Designing a nanobody against a HicA family toxin

The starting design is a nanobody that sits against a helix of its target, a bacterial addiction module toxin of the HicA family.

Target sequence: MAKKHPNKEIQNAIDYAVAKNWRIVDSGKSSHAWGRLKCPESSRMGCIISVWSTPRVPVNHARQIIRTVDKCTHS

Starting nanobody: QVQLQESGGGLVQPGGSLRLSCAASGGTFDRYVMSWVRQAPGEGREWVSSIIWDTGKIFYADSVKGRFTIARDNVKNTLYLLMDSLKSDDTAVYYCAKTEIGYKGYSYQHWGQGTQVTVSS

All structures here are predicted, and every verdict on binding is computed from them rather than measured. Residues are numbered sequentially along each chain, not by an antibody scheme.

In the binder's CDR2, I52, K57 and F59 surround target D15, with K57 forming a salt bridge and F59 extending to target Y16 and A19. Binder S50 and framework W47 hydrogen bond to the backbone of target A19. From CDR1, V33 rests on target V18 and A19, while in CDR3, I101 meets target V18 and T99 hydrogen bonds to target N21.

Trial 1 makes the binder changes S50H and K57T, replacing the serine bonded to target A19 and the lysine paired with target D15. Predicted affinity falls sharply, and no reliable pose emerges. Crowding by histidine and loss of the salt bridge are both plausible causes.

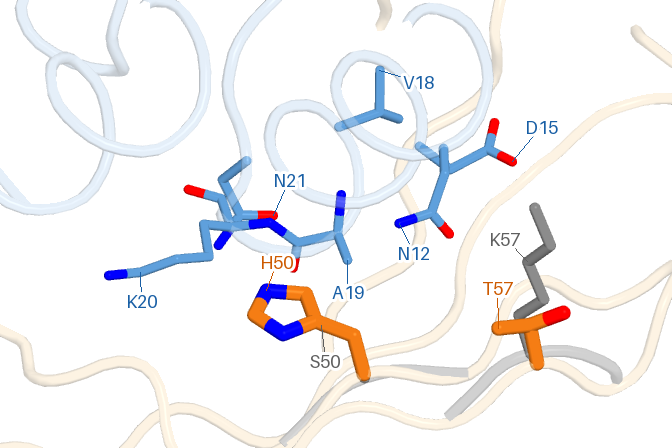
S50H and K57T on the earlier pose, with old side chains gray, new ones orange and target residues, including D15 and A19, blue. Only one of the repeated predictions is pictured each time, with dashes for its possible hydrogen bonds; the text counts only contacts that most of the models share.

Trial 2 introduces G105M and S107T in CDR3, where the old residues only graze target I24 and R23, respectively. The pair is expected to enhance affinity and becomes the running best. M105 now packs against target I24 and T107 against target R23, while binder K57 gains a hydrogen bond to target N12. The larger side chains probably fill space along the target's strand.

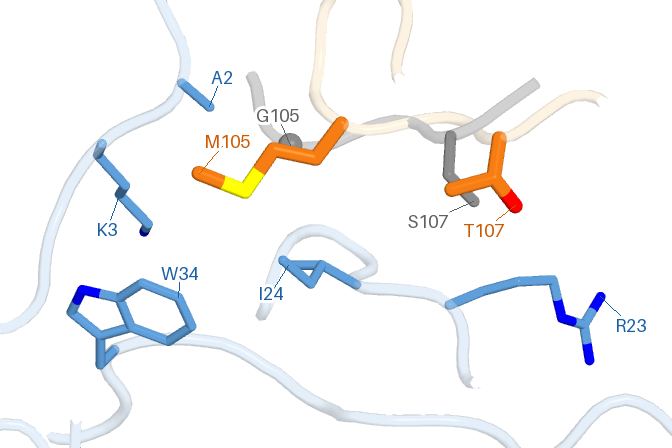
G105M and S107T near target R23, I24 and W34.

Trial 3 combines I52L and F59A. Both old residues touch target D15, and F59 also covers target Y16 and A19. The variant is much less likely to bind, by the model, which cannot place it with confidence. Losing the aromatic ring may leave too little surface against the helix, although leucine's different branching could also matter.

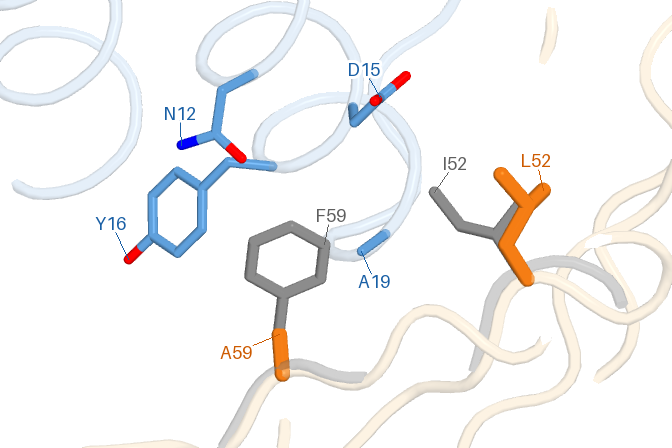
I52L and F59A on the earlier pose, near target D15, Y16 and A19.

In trial 4, K57L replaces the lysine bonded to target N12 and D15, and T107S shortens the residue lying on target R23. Predicted affinity falls. Both new residues only skim those partners, and the hydrogen bond to target N21 passes from binder T99 to Q109. A likely cost is that leucine cannot complement the aspartate's charge.

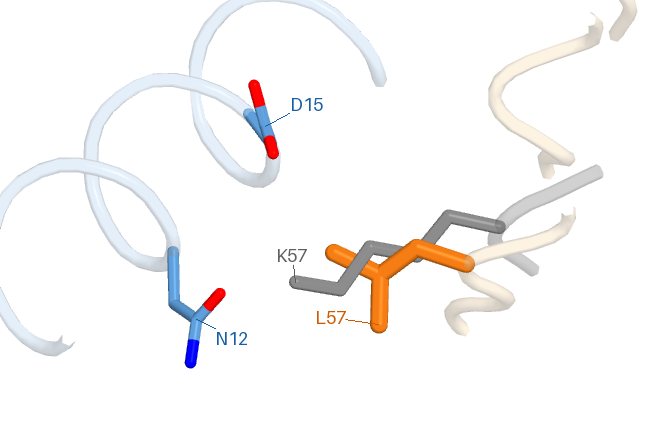
K57L beside target N12 and D15.

Trial 5 tests S50K and T107I, at positions contacting target A19 and R23, respectively. The result is a poorer predicted binder. It docks differently, with K50 hydrogen bonding to target N21 and the V18 backbone, and I107 moving to target D15. Lysine may be too long for the original arrangement, and new bonds need not compensate for a changed pose.

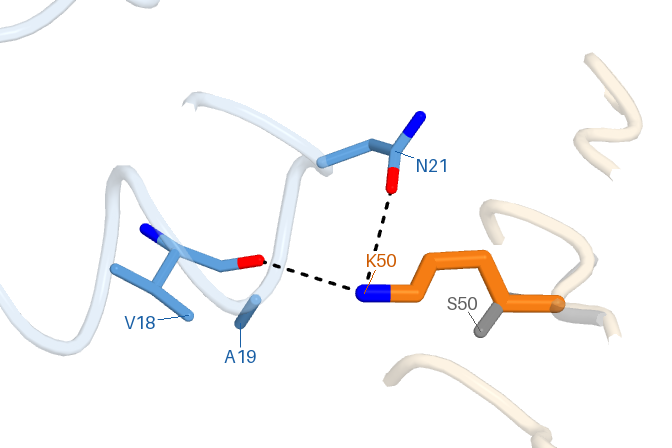
S50K near target V18, A19 and N21, with the old binder laid onto the new pose.

Trial 6 pairs S35N in CDR1 with Y106F in CDR3. S35 lightly touches target A19, whereas Y106 has no steady partner. This design underperforms badly in silico and has no dependable pose. Such sparse contacts do not explain the loss, though position 35 may have room only for a small residue.

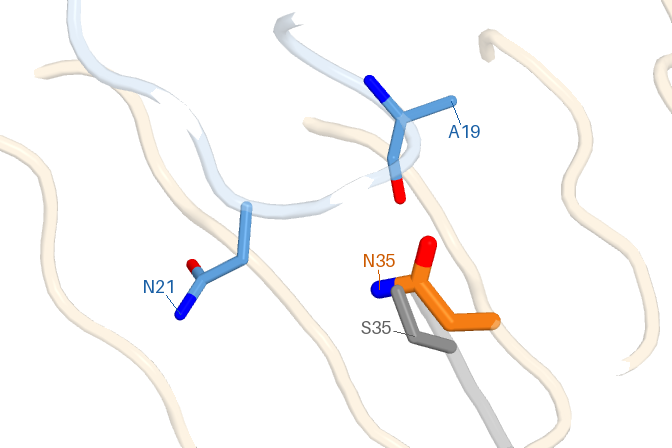
S35N near target A19 and N21.

Trial 7 makes I52V and F59Y, altering two neighbors of target D15, the second of which also meets target Y16 and A19. The changes are expected to reduce affinity. The pose shifts, V52 loses steady contact, and Y59 keeps only target Y16 and A19. Binder K57 loses its salt bridge and T99 its hydrogen bond, suggesting that modest changes of shape around target D15 can unsettle other interactions.

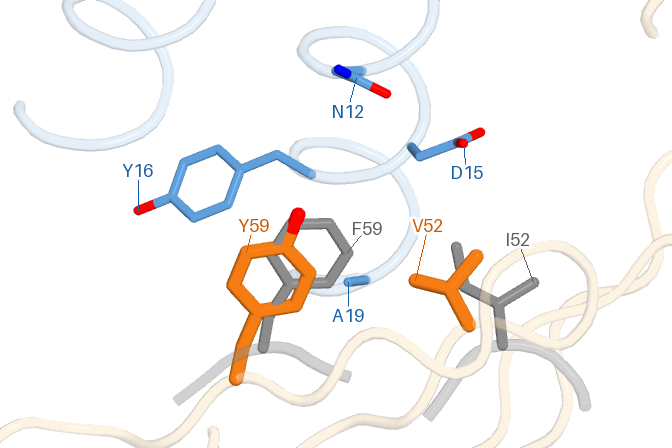
I52V and F59Y beside target D15, Y16 and A19.

Trial 8 brings F59M, replacing the ring on the target helix, and T99I, replacing the threonine bonded to target N21. Predicted affinity drops. M59 retains only target Y16, and I99 just brushes target V18 and N21. Binder R31 and D54 gain salt bridges to target D15 and K4, but these apparently do not offset the losses, which include binder S50's hold on target A19.

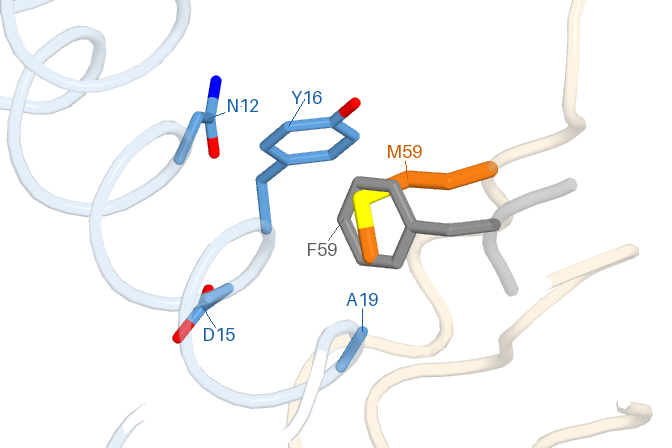
F59M beside target D15, Y16 and A19.

Trial 9 introduces I52W and Q109H. The isoleucine rests on target D15, and the CDR3 glutamine scarcely reaches target N21. The variant outperforms the running best in silico and takes its place. W52 packs against target D15 and V18 and hydrogen bonds to the D15 backbone, while H109 takes over the bond to target N21 from binder T99. Binder R31 also gains a salt bridge to target D15. Tryptophan's broad ring and NH donor seem suited to this helix, although either change could account for the gain.

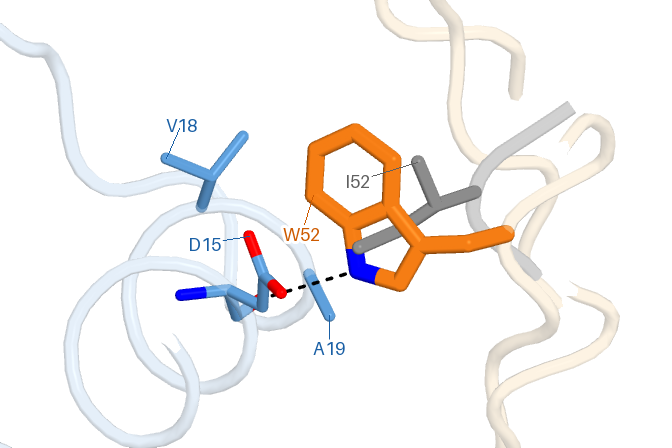
I52W beside target D15, V18 and A19.

In trial 10, S35L enlarges the serine near target A19, and W52K replaces the ring on target D15 and V18. Predicted affinity falls steeply, and the model finds no convincing pose. A flexible lysine probably cannot substitute for the flat ring, even beside an aspartate, and leucine may crowd position 35.

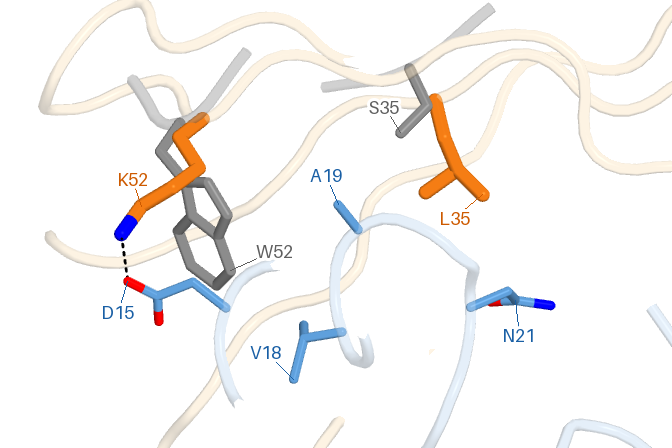
S35L and W52K near target D15, V18 and A19.

Trial 11 applies Y106E and T107S. Y106 has no lasting target contact, and T107 by now only grazes target W22, R23 and I24. Predicted affinity rises, and both changes are carried forward. E106 also lacks a steady partner and S107 remains marginal, so the contacts do not explain the gain. Longer-range attraction between glutamate and this basic target is one possibility.

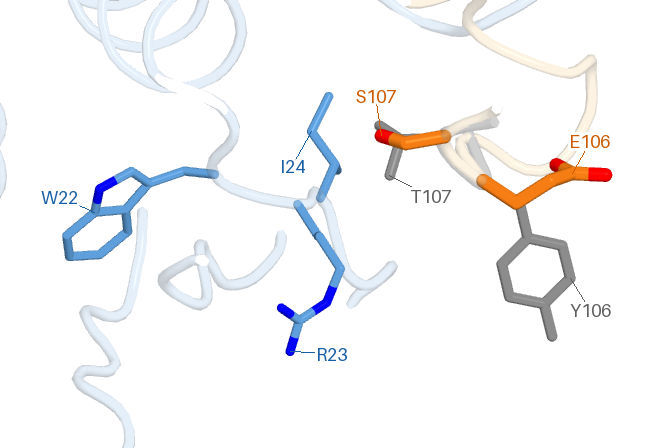
Y106E and T107S near target W22, R23 and I24.

Trial 12 makes R31D and M105G. In CDR1, R31 pairs with target D15 while lying against the like-charged target K4; M105 nestles among target A2, K3, I24 and W34. The variant is a far poorer predicted binder. D31 makes only glancing contact with target A2, as does G105 with target I24. Any relief of charge repulsion seems outweighed by the lost salt bridge and packing.

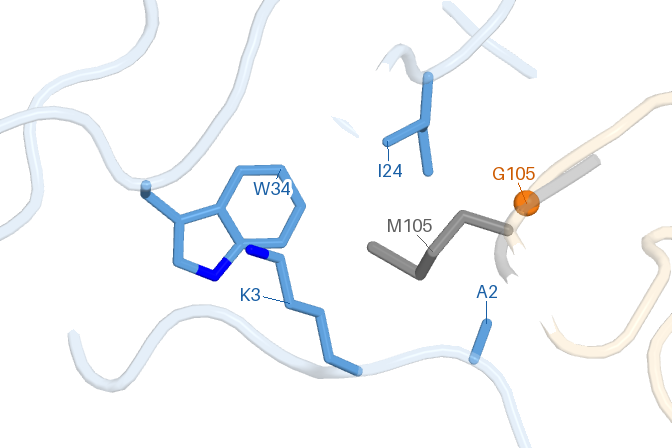
M105G among target A2, K3, I24 and W34.

Trial 13 couples I101F, at a residue now just brushing target A2 and V18, with M105E, at the contact with target I24 and W34. These changes are expected to reduce affinity greatly, and no trustworthy pose results. Burying a charge against nonpolar side chains is probably costly, and phenylalanine may add crowding.

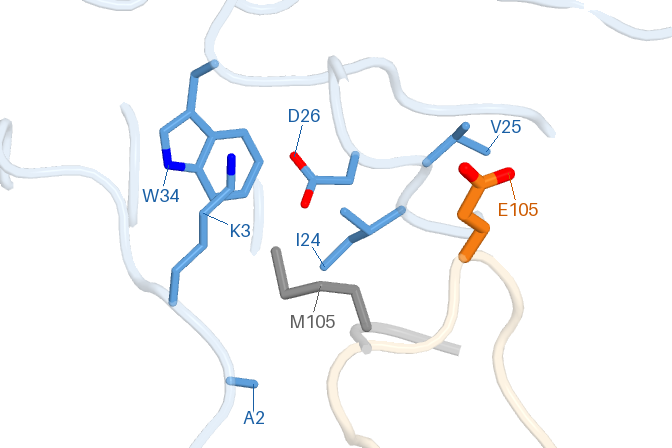
M105E on the earlier pose, near target I24, D26 and W34.

Trial 14 tests S50M and S107K. Both serines now make only faint contact, the first with target A19 and the second with target W22 and R23. By the model, binding becomes far less likely, and the pose is uncertain. Methionine may be too large, like the other replacements at position 50, while lysine may be repelled by target R23.

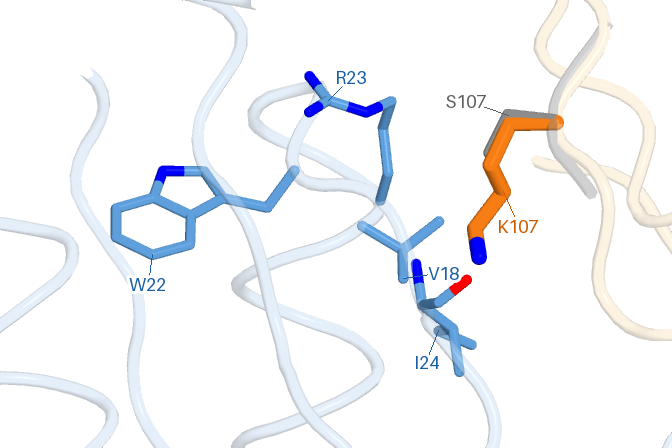
S107K on the earlier pose, near target W22, R23 and I24.

Trial 15 combines W52F, at the ring bonded to target D15, with Y108K, at a CDR3 residue without a steady partner. Predicted affinity drops markedly. F52 still packs against target D15 and V18 but cannot donate the hydrogen bond, and binder R31 loses its salt bridge. These losses may be responsible, though K108, also out of steady contact, could disturb the loop.

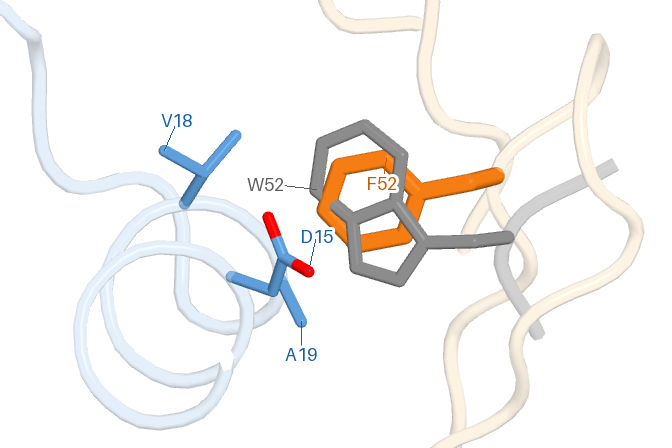
W52F beside target D15, V18 and A19.

In trial 16, W52Y alters the residue spanning target D15 and V18, and Y103W alters the CDR3 residue resting on target M1. The design underperforms by a wide margin in silico. Y52 keeps the backbone hydrogen bond but loses target V18, while W103 bonds to target M1, backbone to backbone. Together with trial 15, this suggests that position 52 needs both reach and a donor, though neither trial isolates it.

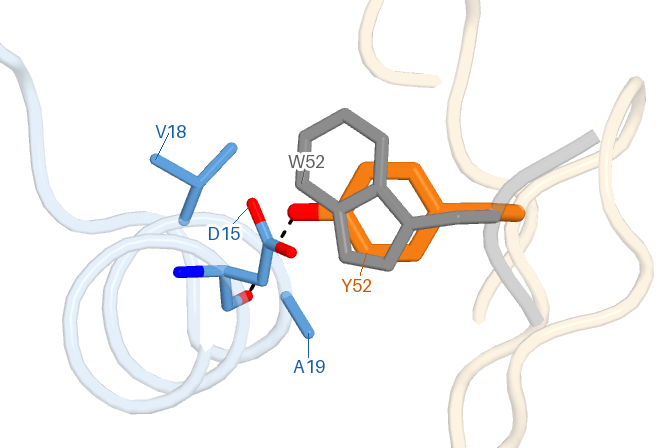
W52Y beside target D15, V18 and A19.

Trial 17 introduces M105I and H109S, replacing the methionine among target A2, K3, I24 and W34 and the histidine bonded to target N21. A large fall in predicted affinity follows. I105 trades target A2 for D26, and S109 makes no stable contact. Serine is probably too short to bond, and branched isoleucine may fit less well than flexible methionine.

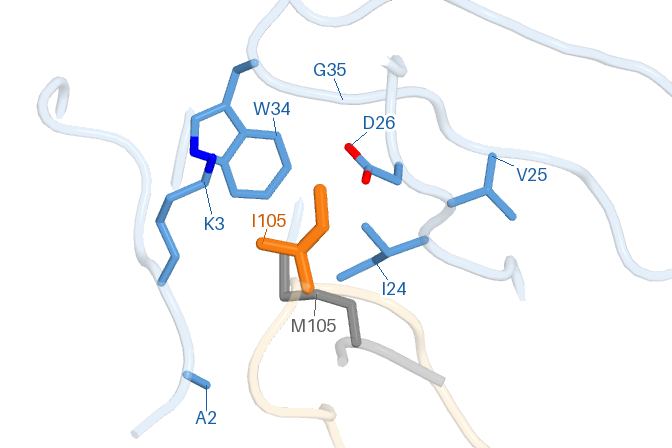
M105I among target K3, I24, D26 and W34.

Trial 18 makes R31Y, at the arginine between target K4 and D15, and S107D, at the serine skimming target W22 and R23. This is a much weaker predicted binder, with no well-defined pose. Tyrosine cannot keep the salt bridge, and any attraction between the new aspartate and target R23 appears insufficient to compensate.

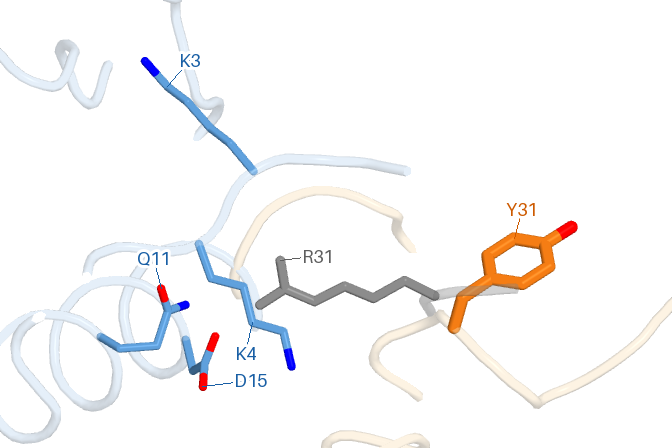
R31Y on the earlier pose, near target K4 and D15.

Trial 19 applies W52N and K57H to two residues that bond to target D15. The pair is expected to reduce affinity substantially. N52 touches target D15 but loses the backbone bond and target V18. Binder H57 and T55 hydrogen bond to target D15, which seems a poor exchange for a large ring and a salt bridge.

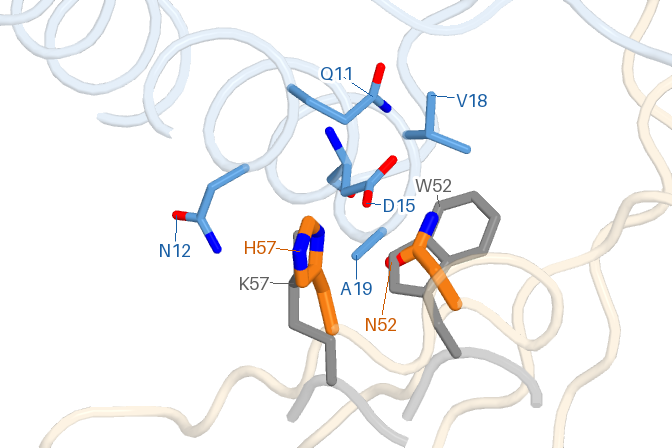
W52N and K57H near target N12, D15 and V18.

The overall best is the design from trial 11, a far better predicted binder than the start, with a confidently modelled interface. It carries I52W, G105M, Y106E and Q109H, while position 107 has returned to serine.

Final nanobody: QVQLQESGGGLVQPGGSLRLSCAASGGTFDRYVMSWVRQAPGEGREWVSSIWWDTGKIFYADSVKGRFTIARDNVKNTLYLLMDSLKSDDTAVYYCAKTEIGYKMESYHHWGQGTQVTVSS

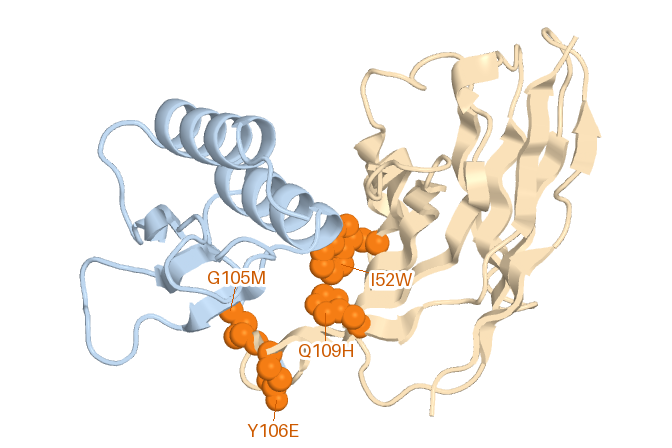
The final complex, with the target pale blue, the binder pale orange and side chains that differ from the start as orange spheres.

The predictions favor a binder that surrounds target D15, using positive side chains at binder positions 31 and 57, phenylalanine at 59, and tryptophan at 52 for both packing and a backbone hydrogen bond. They also favor a flexible, nonpolar methionine at 105 against target I24 and W34, and a histidine at 109 that reaches target N21. Binder V33 and W47 add packing along the helix, D54 pairs with target K4, and Y103 covers target M1. Because the changes come in pairs, each individual preference is an inference.

The same predictions argue against enlarging the binder's serines at 35 and 50, removing the positive charges around target D15, shrinking the ring at 52, or placing a charge at 105 or 107.